Biochemist: The target is an archaeal ArnR1-like winged helix-turn-helix domain-containing protein: MKVPQEKQKYRSKGRIFADILKAVQDEGKARTTHILYKSNLSHDRLSKYLINLEESGLLVRTEDGEKVLYEITDKGQRFIAEFKRMEAFADAFGLDI

The starting nanobody, numbered sequentially along its chain, is: EVQLVESGGGLVQPGGSLRLSCTTSTSIDDDTILGWYRQAPGKQRELVASILGEDSTKYADSMKGRFTISRDNARNTVFLEMNNLTTEDTAVYYCNAYYDSRISGENHYWGQGTQVTVSS

Modelled complex:
């Protein structure tokens, strides 16, 4: 049995934050399962990242009855934009961050 | 508590087809992630296919083009259409449902599994 090492993608925390924020941005108002599905994280890991992003002011969490919605903030949008710039810069030198 | 019941497994010859079904005891909707996993003897459980909403799907690379996941929310059912089966597809197939809820640690549920055996 082969385990494809190149398909087990390690992501830095910065990349994971950006992926979560992008998933929320794309939805506008995102349910937790939609973020989970798009971010390719386990529930436990996603929960920790969402708390961190909310506490840092990059996401806002609201409640609609029993359901939770996440929205990206202006600060979160700036994070995505700056992370994209950093990726493009590194890529121009043949580096993957 | 959510109950998931798989059906449609069985013995099939190489090149054959099977359709698996999984019925949930709790309503599913477009916020529910549904999936099929499999576990062959001596191997780890692996994703076969998953679906969110009407048509957001993921497939393991080796199943792409041969397997199709679909759902019927009105009937609380998720399906796996398996075509061109080979002996390497022999495994117990498990249904999985991830319900959208507050973070509590009980968001996902597994079925008991249905055996698929591909043998000549």
């Amino acid at each position: 049995m082969k385990v494809p090492q190149e398909k087990q993608k390690y992501r830095s925390k910065g990349r994971i934050f950006a992926d979560i924020l992008k998933a929320v941005q794309d939805e506008g108002k995102a349910r937790t399962t939609h973020i989970l599905y798009k971010s390719n994280l386990s529930h436990d890991r996603l929960s920790k990242y969402l708390i961190n992003l909310e506490e840092s002011g990059l996401l806002v969490r609201t409640e609609d009855g029993e359901k939770v919605l996440y929205e990206i903030t202006d600060k979160g949008q700036r994070f995505i934009a700056e992370f994209k710039r950093m990726e493009a810069f590194a890529d121009a030198f043949g580096l993957d961050i | 508590e959510v109950q998931l019941v798989e059906s449609g497994g069985g013995l099939v010859q190489p090149g054959g087809s099977l359709r698996l079904s999984c019925t949930t005891s709790t309503s599913i909707d477009d916020d529910t992630i549904l999936g099929w996993y499999r576990q062959a003897p001596g191997k780890q459980r692996e994703l076969v296919a998953s679906i969110l909403g009407e048509d957001s799907t993921k497939y393991a690379d080796s199943m792409k083009g041969r397997f199709t996941i679909s759902r019927d929310n009105a009937r609380n059912t998720v399906f796996l259409e398996m075509n061109n089966l080979t002996t390497e597809d022999t495994a117990v197939y498990y249904c999985n449902a991830y319900y959208d809820s507050r973070i509590s640690g009980e968001n996902h549920y597994w079925g008991q599994g249905t055996q698929v055996t591909v043998s000549s």

Structural biologist: All structures and effects on binding here are computed, not measured.

Biochemist: What happens when the nanobody's serine 50 goes to tryptophan and aspartate 100 to tyrosine?

Structural biologist: The modelled interface deteriorates. In CDR2, Trp50 trades hydrogen bonds to target Tyr37 for packing. In CDR3, Tyr100 gives up a salt bridge to target Arg31 and most hydrogen bonding around target Thr32 and Thr33. The nanobody shifts, perhaps because these polar sites accommodate large rings poorly.

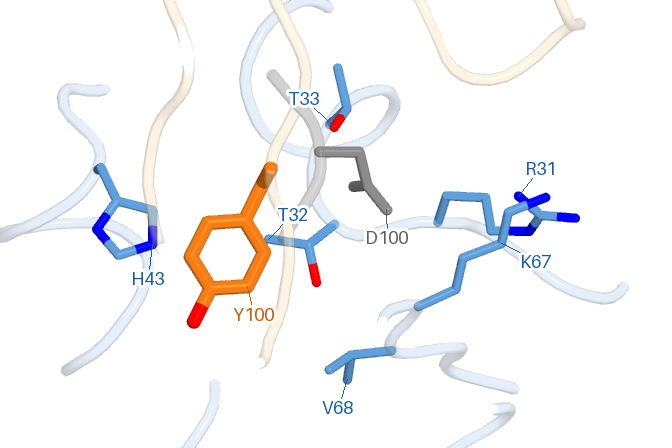
Aspartate 100 to tyrosine near target Arg31, Thr32 and Thr33, with the old side chain gray, the new orange and the target blue. Dashes in these pictures mark polar contacts in a single prediction; the description keeps to bonds found in a majority of the models.

Biochemist: And leucine 52 to valine, in CDR2?

Structural biologist: It ranks worse than the baseline. Valine still lies against target His34 and Tyr37, but the nanobody's Asp100 loses its hydrogen bonds to target Thr32 and Thr33, so the cost may be indirect.

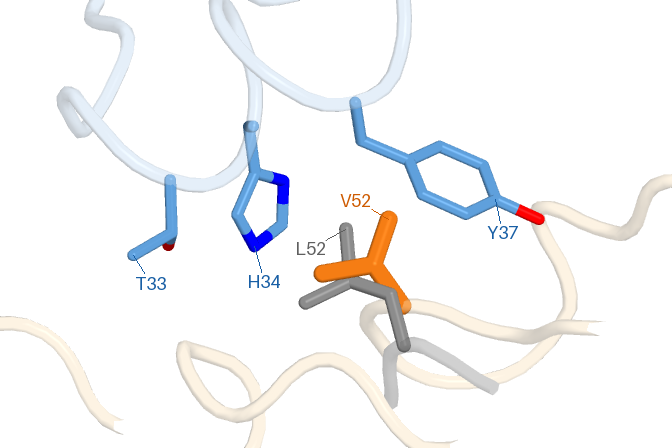
Leucine 52 to valine beside target Thr33, His34 and Tyr37.

Biochemist: How about serine 50 to glycine with asparagine 107 to phenylalanine?

Structural biologist: They rank about level, so the baseline stays. Gly50 keeps only the backbone hydrogen bond to target Tyr37, while Phe107 in CDR3 rests on target His43, which asparagine merely grazes. The changes may cancel, or both matter little.

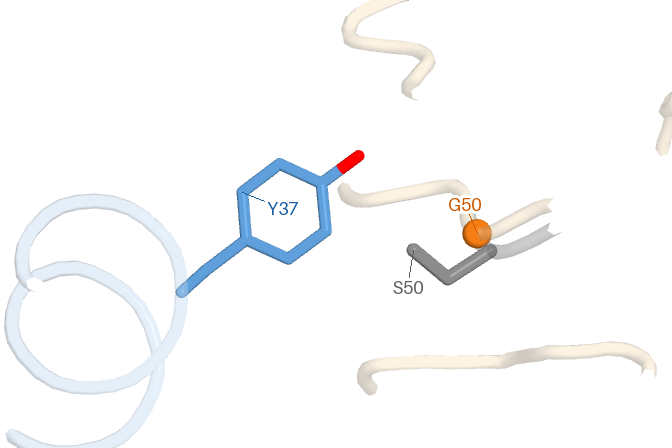
Serine 50 to glycine beside target Tyr37.

Biochemist: What of serine 56 to glutamine and histidine 108 to glutamate?

Structural biologist: This candidate comes out ahead in the prediction and becomes the baseline. The contacts don't show why: CDR2 position 56 bonds to target Tyr37 through its backbone either way, and neither residue at CDR3 position 108 touches the target consistently.

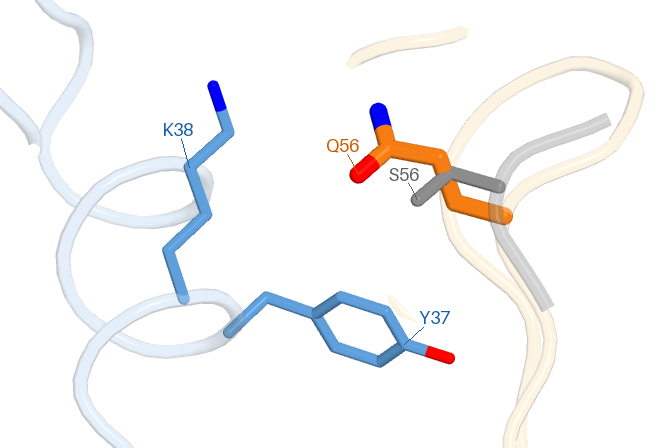
Serine 56 to glutamine near target Tyr37 and Lys38.

Biochemist: In CDR1, what about aspartate 31 to serine and isoleucine 33 to glutamate?

Structural biologist: They are expected to hurt badly, and no reliable pose emerges. In the baseline, Asp31 pairs with target Arg31 and hydrogen-bonds to target His34, while Ile33 packs against target Thr33 and Tyr37. Putting a charge into that hydrophobic contact is a plausible cause, though not an isolated one.

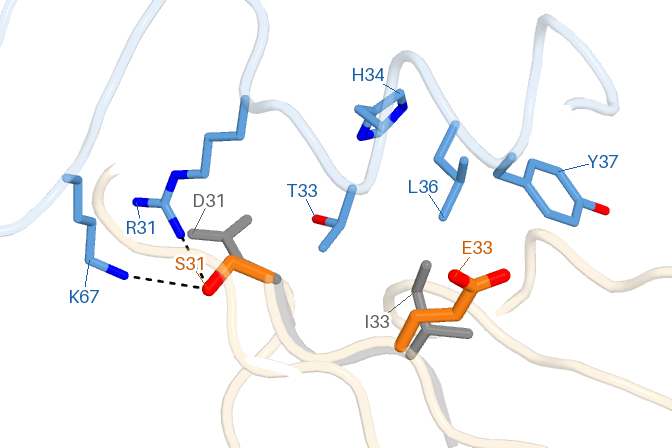
Aspartate 31 to serine and isoleucine 33 to glutamate near target Arg31, Thr33, His34 and Tyr37.

Biochemist: Suppose leucine 52 goes to proline and glycine 105 to methionine?

Structural biologist: That scores far below the baseline, with the placement uncertain. Proline could distort CDR2 where leucine meets target His34 and Tyr37. Alternatively, CDR3 may need the flexibility of Gly105, which only brushes target His43.

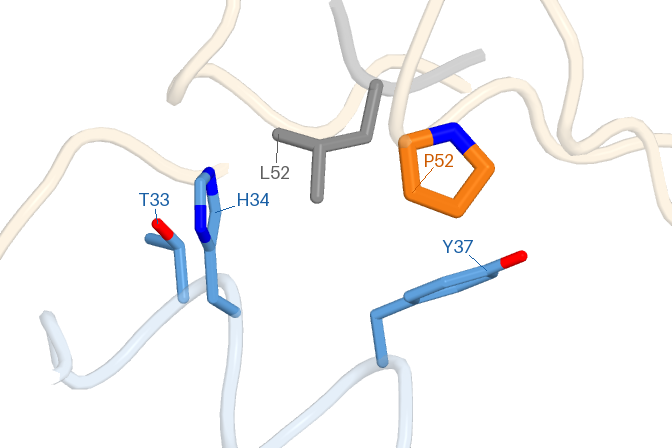
Leucine 52 to proline near target His34 and Tyr37.

Biochemist: And aspartate 100 to glutamine with serine 101 to arginine?

Structural biologist: The modelled interface deteriorates sharply. Gln100 keeps hydrogen bonds to target Thr32 and Thr33 but cannot form the salt bridge with target Arg31. Arg101 pairs with target Glu66, where serine has no lasting contact, yet the pose shifts and the nanobody's Arg102 loses target Glu63. The new pairing apparently cannot compensate.

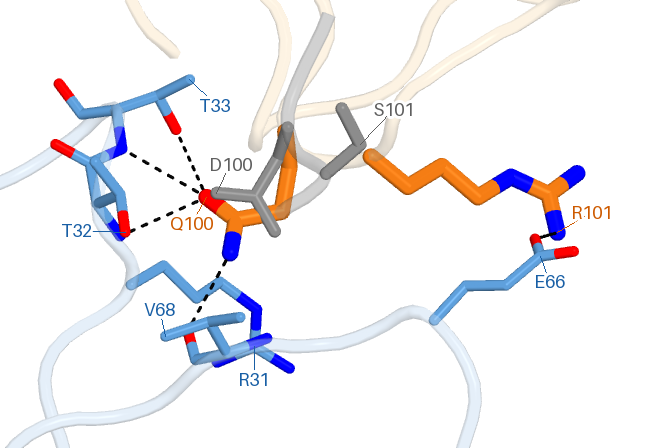
Aspartate 100 to glutamine and serine 101 to arginine near target Arg31, Thr32, Thr33 and Glu66.

Biochemist: What about aspartate 31 to leucine and isoleucine 33 to threonine?

Structural biologist: The candidate ranks much worse and has no dependable pose. Leucine cannot reproduce aspartate's polar bonds to target Arg31 and His34, and threonine offers target Tyr37 less hydrophobic surface. Either could be responsible.

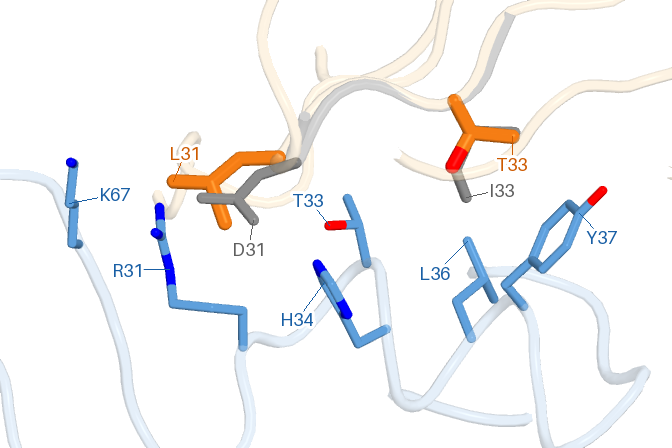
Aspartate 31 to leucine and isoleucine 33 to threonine, laid onto the earlier pose near target Arg31, His34 and Tyr37.

Biochemist: How do isoleucine 33 to leucine and arginine 102 to tyrosine fare?

Structural biologist: They fall far behind in the prediction. Leu33 keeps the packing on target Thr33 and Tyr37 and adds Leu36. Tyr102 in CDR3 merely leans on target Glu63 and Val68, losing arginine's salt bridge to Glu63, which makes it the likelier culprit. The pose moves, and the nanobody's Ser50 loses its hydrogen bonds to target Tyr37.

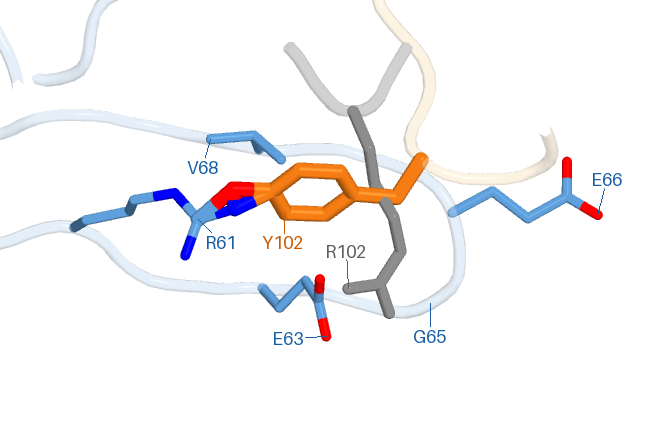
Arginine 102 to tyrosine near target Glu63, Glu66 and Val68.

Biochemist: And isoleucine 33 to tyrosine with serine 50 to isoleucine?

Structural biologist: Together they score well below the baseline, without a trustworthy pose. Both original residues touch target Tyr37, so larger ones may crowd it, and isoleucine lacks serine's hydrogen-bonding hydroxyl.

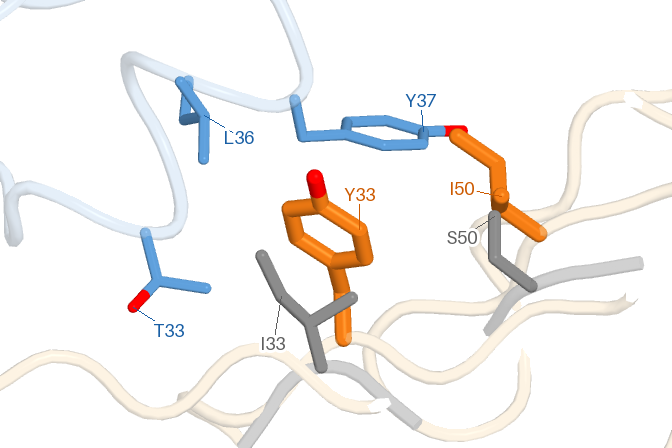
Isoleucine 33 to tyrosine and serine 50 to isoleucine near target Thr33, Leu36 and Tyr37.

Biochemist: In CDR3, what about tyrosine 98 to glutamate and tyrosine 99 to arginine?

Structural biologist: The modelled interface improves, and both are carried forward. Glu98 largely gives up tyrosine's contacts with target Thr33, Leu36 and His43, and position 99 hardly touches the target either way. The gain may arise elsewhere, as the nanobody's Asp29 and Asp31 now form salt bridges with target Lys67.

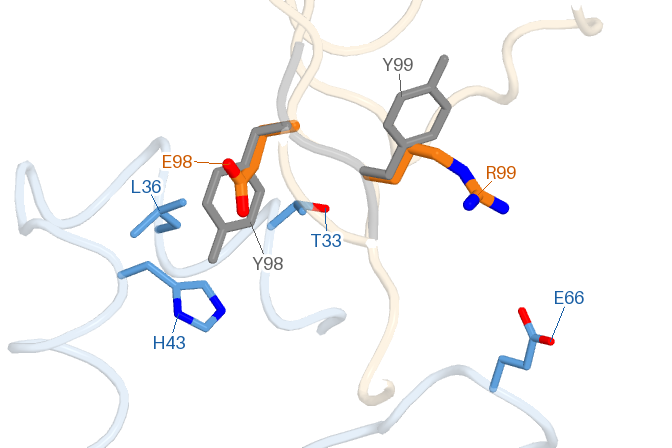
Tyrosine 98 to glutamate and tyrosine 99 to arginine near target Thr33, Leu36 and His43.

Biochemist: What if isoleucine 33 to leucine is paired with serine 104 to proline?

Structural biologist: That ranks better and gives a new baseline. Leu33 keeps target Tyr37 but leaves Thr33. Where serine has no stable contact, Pro104 nestles against target Thr32, His43, Leu46 and Ser47, plausibly filling space while stiffening CDR3. The pose shifts: the nanobody's Glu98 hydrogen-bonds to target His43, its Asp100 pairs with target Arg31, and the Lys67 bridges disappear. Neither replacement can take sole credit.

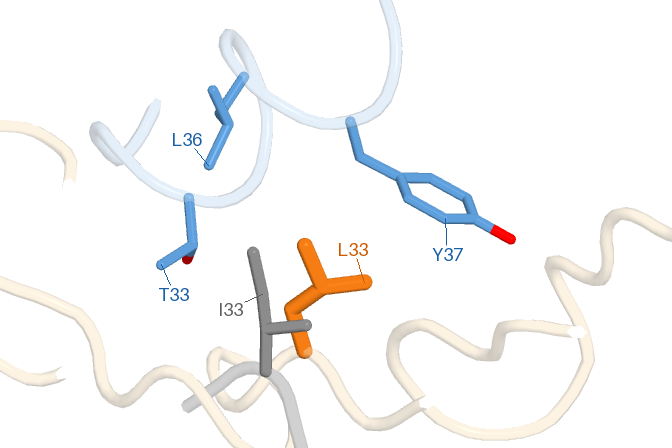
Isoleucine 33 to leucine near target Thr33, Leu36 and Tyr37.

Biochemist: And aspartate 55 to glycine with serine 101 to glycine?

Structural biologist: The prediction is essentially unchanged, so neither is kept. CDR2 position 55 has no persistent target contact, and position 101 now bonds to target Thr32 through its backbone, which glycine can do too.

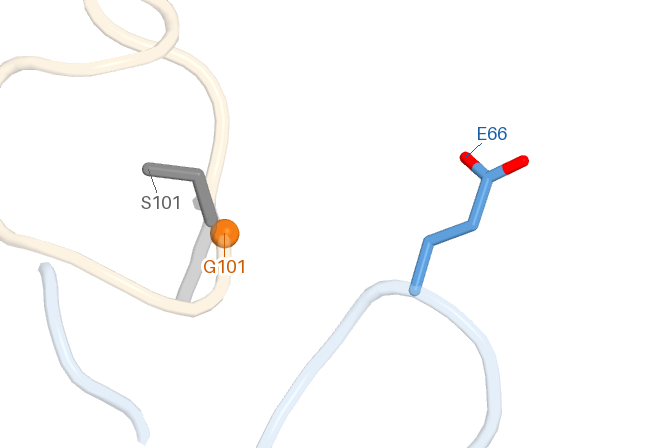
Serine 101 to glycine near target Glu66.

Biochemist: What about leucine 33 to phenylalanine and threonine 57 to aspartate?

Structural biologist: They are expected to hurt considerably. Phe33 still packs against target Tyr37, and CDR2 position 57 still only skims it. The nanobody's Ser50 loses its backbone bond to that tyrosine and Pro104 leaves target Ser47, but these small changes don't fully explain the drop.

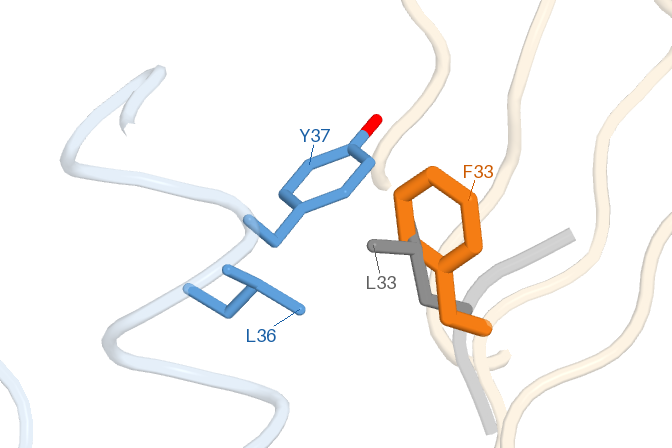
Leucine 33 to phenylalanine beside target Leu36 and Tyr37.

Biochemist: How about aspartate 31 to glutamine and leucine 52 to tyrosine?

Structural biologist: It is roughly a tie, and the baseline stands. Gln31 loses the bonds to target Arg31 and His34 but hydrogen-bonds to Lys67. Tyr52 retains leucine's packing and adds a hydrogen bond to target Thr33, while the nanobody's Ser50 and Lys58 lose backbone bonds to target Tyr37. Gains and losses seem to balance, so the charge at position 31 is not indispensable.

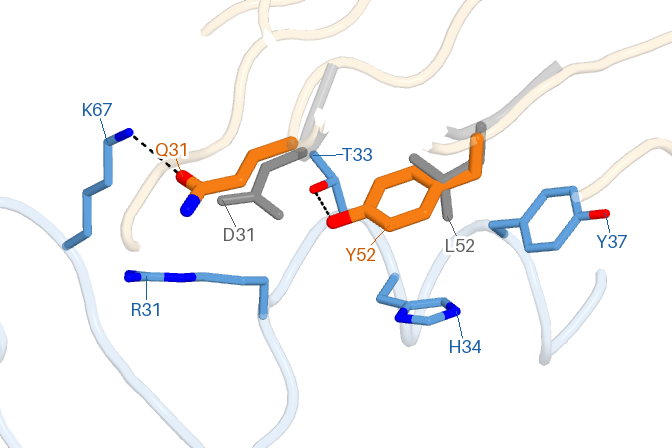
Aspartate 31 to glutamine and leucine 52 to tyrosine near target Arg31, Thr33, His34, Tyr37 and Lys67.

Biochemist: And arginine 99 to phenylalanine?

Structural biologist: It scores above the baseline and is kept. Both residues scarcely reach target Thr33, and the nanobody's Glu108 loses its packing on target His43, so the contacts leave the gain unexplained.

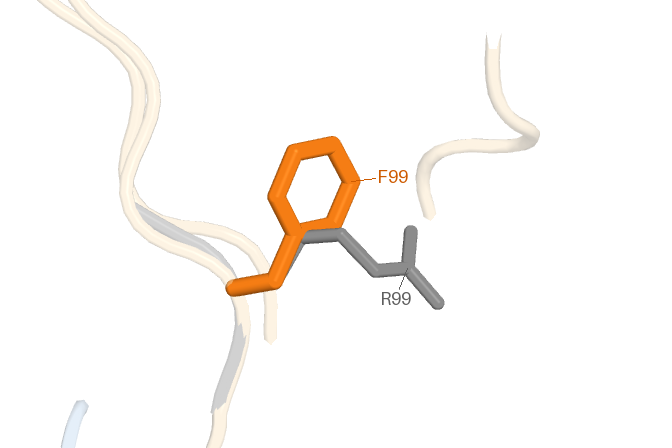
Arginine 99 to phenylalanine, with no target residue close enough to draw.

Biochemist: Which design is best overall?

Structural biologist: That one, with Leu33, Gln56, Glu98, Phe99, Pro104 and Glu108. It ranks far better than the start, and its interface is predicted with confidence: EVQLVESGGGLVQPGGSLRLSCTTSTSIDDDTLLGWYRQAPGKQRELVASILGEDQTKYADSMKGRFTISRDNARNTVFLEMNNLTTEDTAVYYCNAEFDSRIPGENEYWGQGTQVTVSS

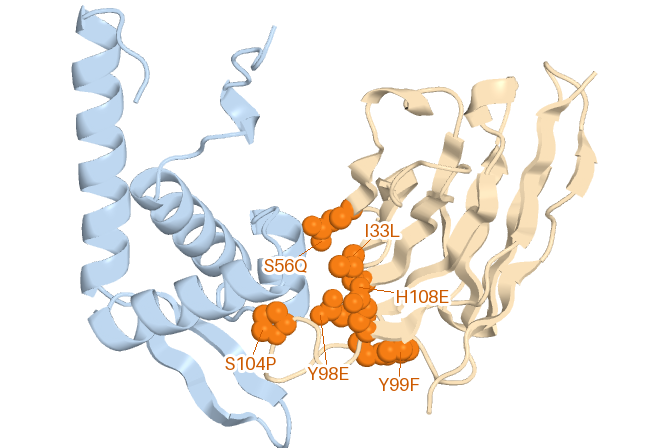
The final complex, with the target pale blue, the nanobody pale orange and the changed side chains as orange spheres.

Biochemist: What does this target want from a binder?

Structural biologist: The predictions favor a close fit around Tyr37 on the target's helix, using an aliphatic side chain at nanobody position 33, a small one at 50, leucine or possibly tyrosine at 52, and hydrogen bonds from Gln56's backbone and Lys58. They favor complementary charges, with Asp31 and Asp100 facing target Arg31 and Arg102 facing target Glu63, although glutamine at 31 is tolerated alongside Tyr52. The best design also places Glu98 and Pro104 against target His43, and benefits from phenylalanine at the largely noncontacting position 99.

The predictions disfavor valine at 52. With less certainty, since these replacements come in pairs, they also argue against polar or aromatic residues at 33, bulk at 50, proline at 52, serine or leucine at 31, and removing the charge at 100 or 102.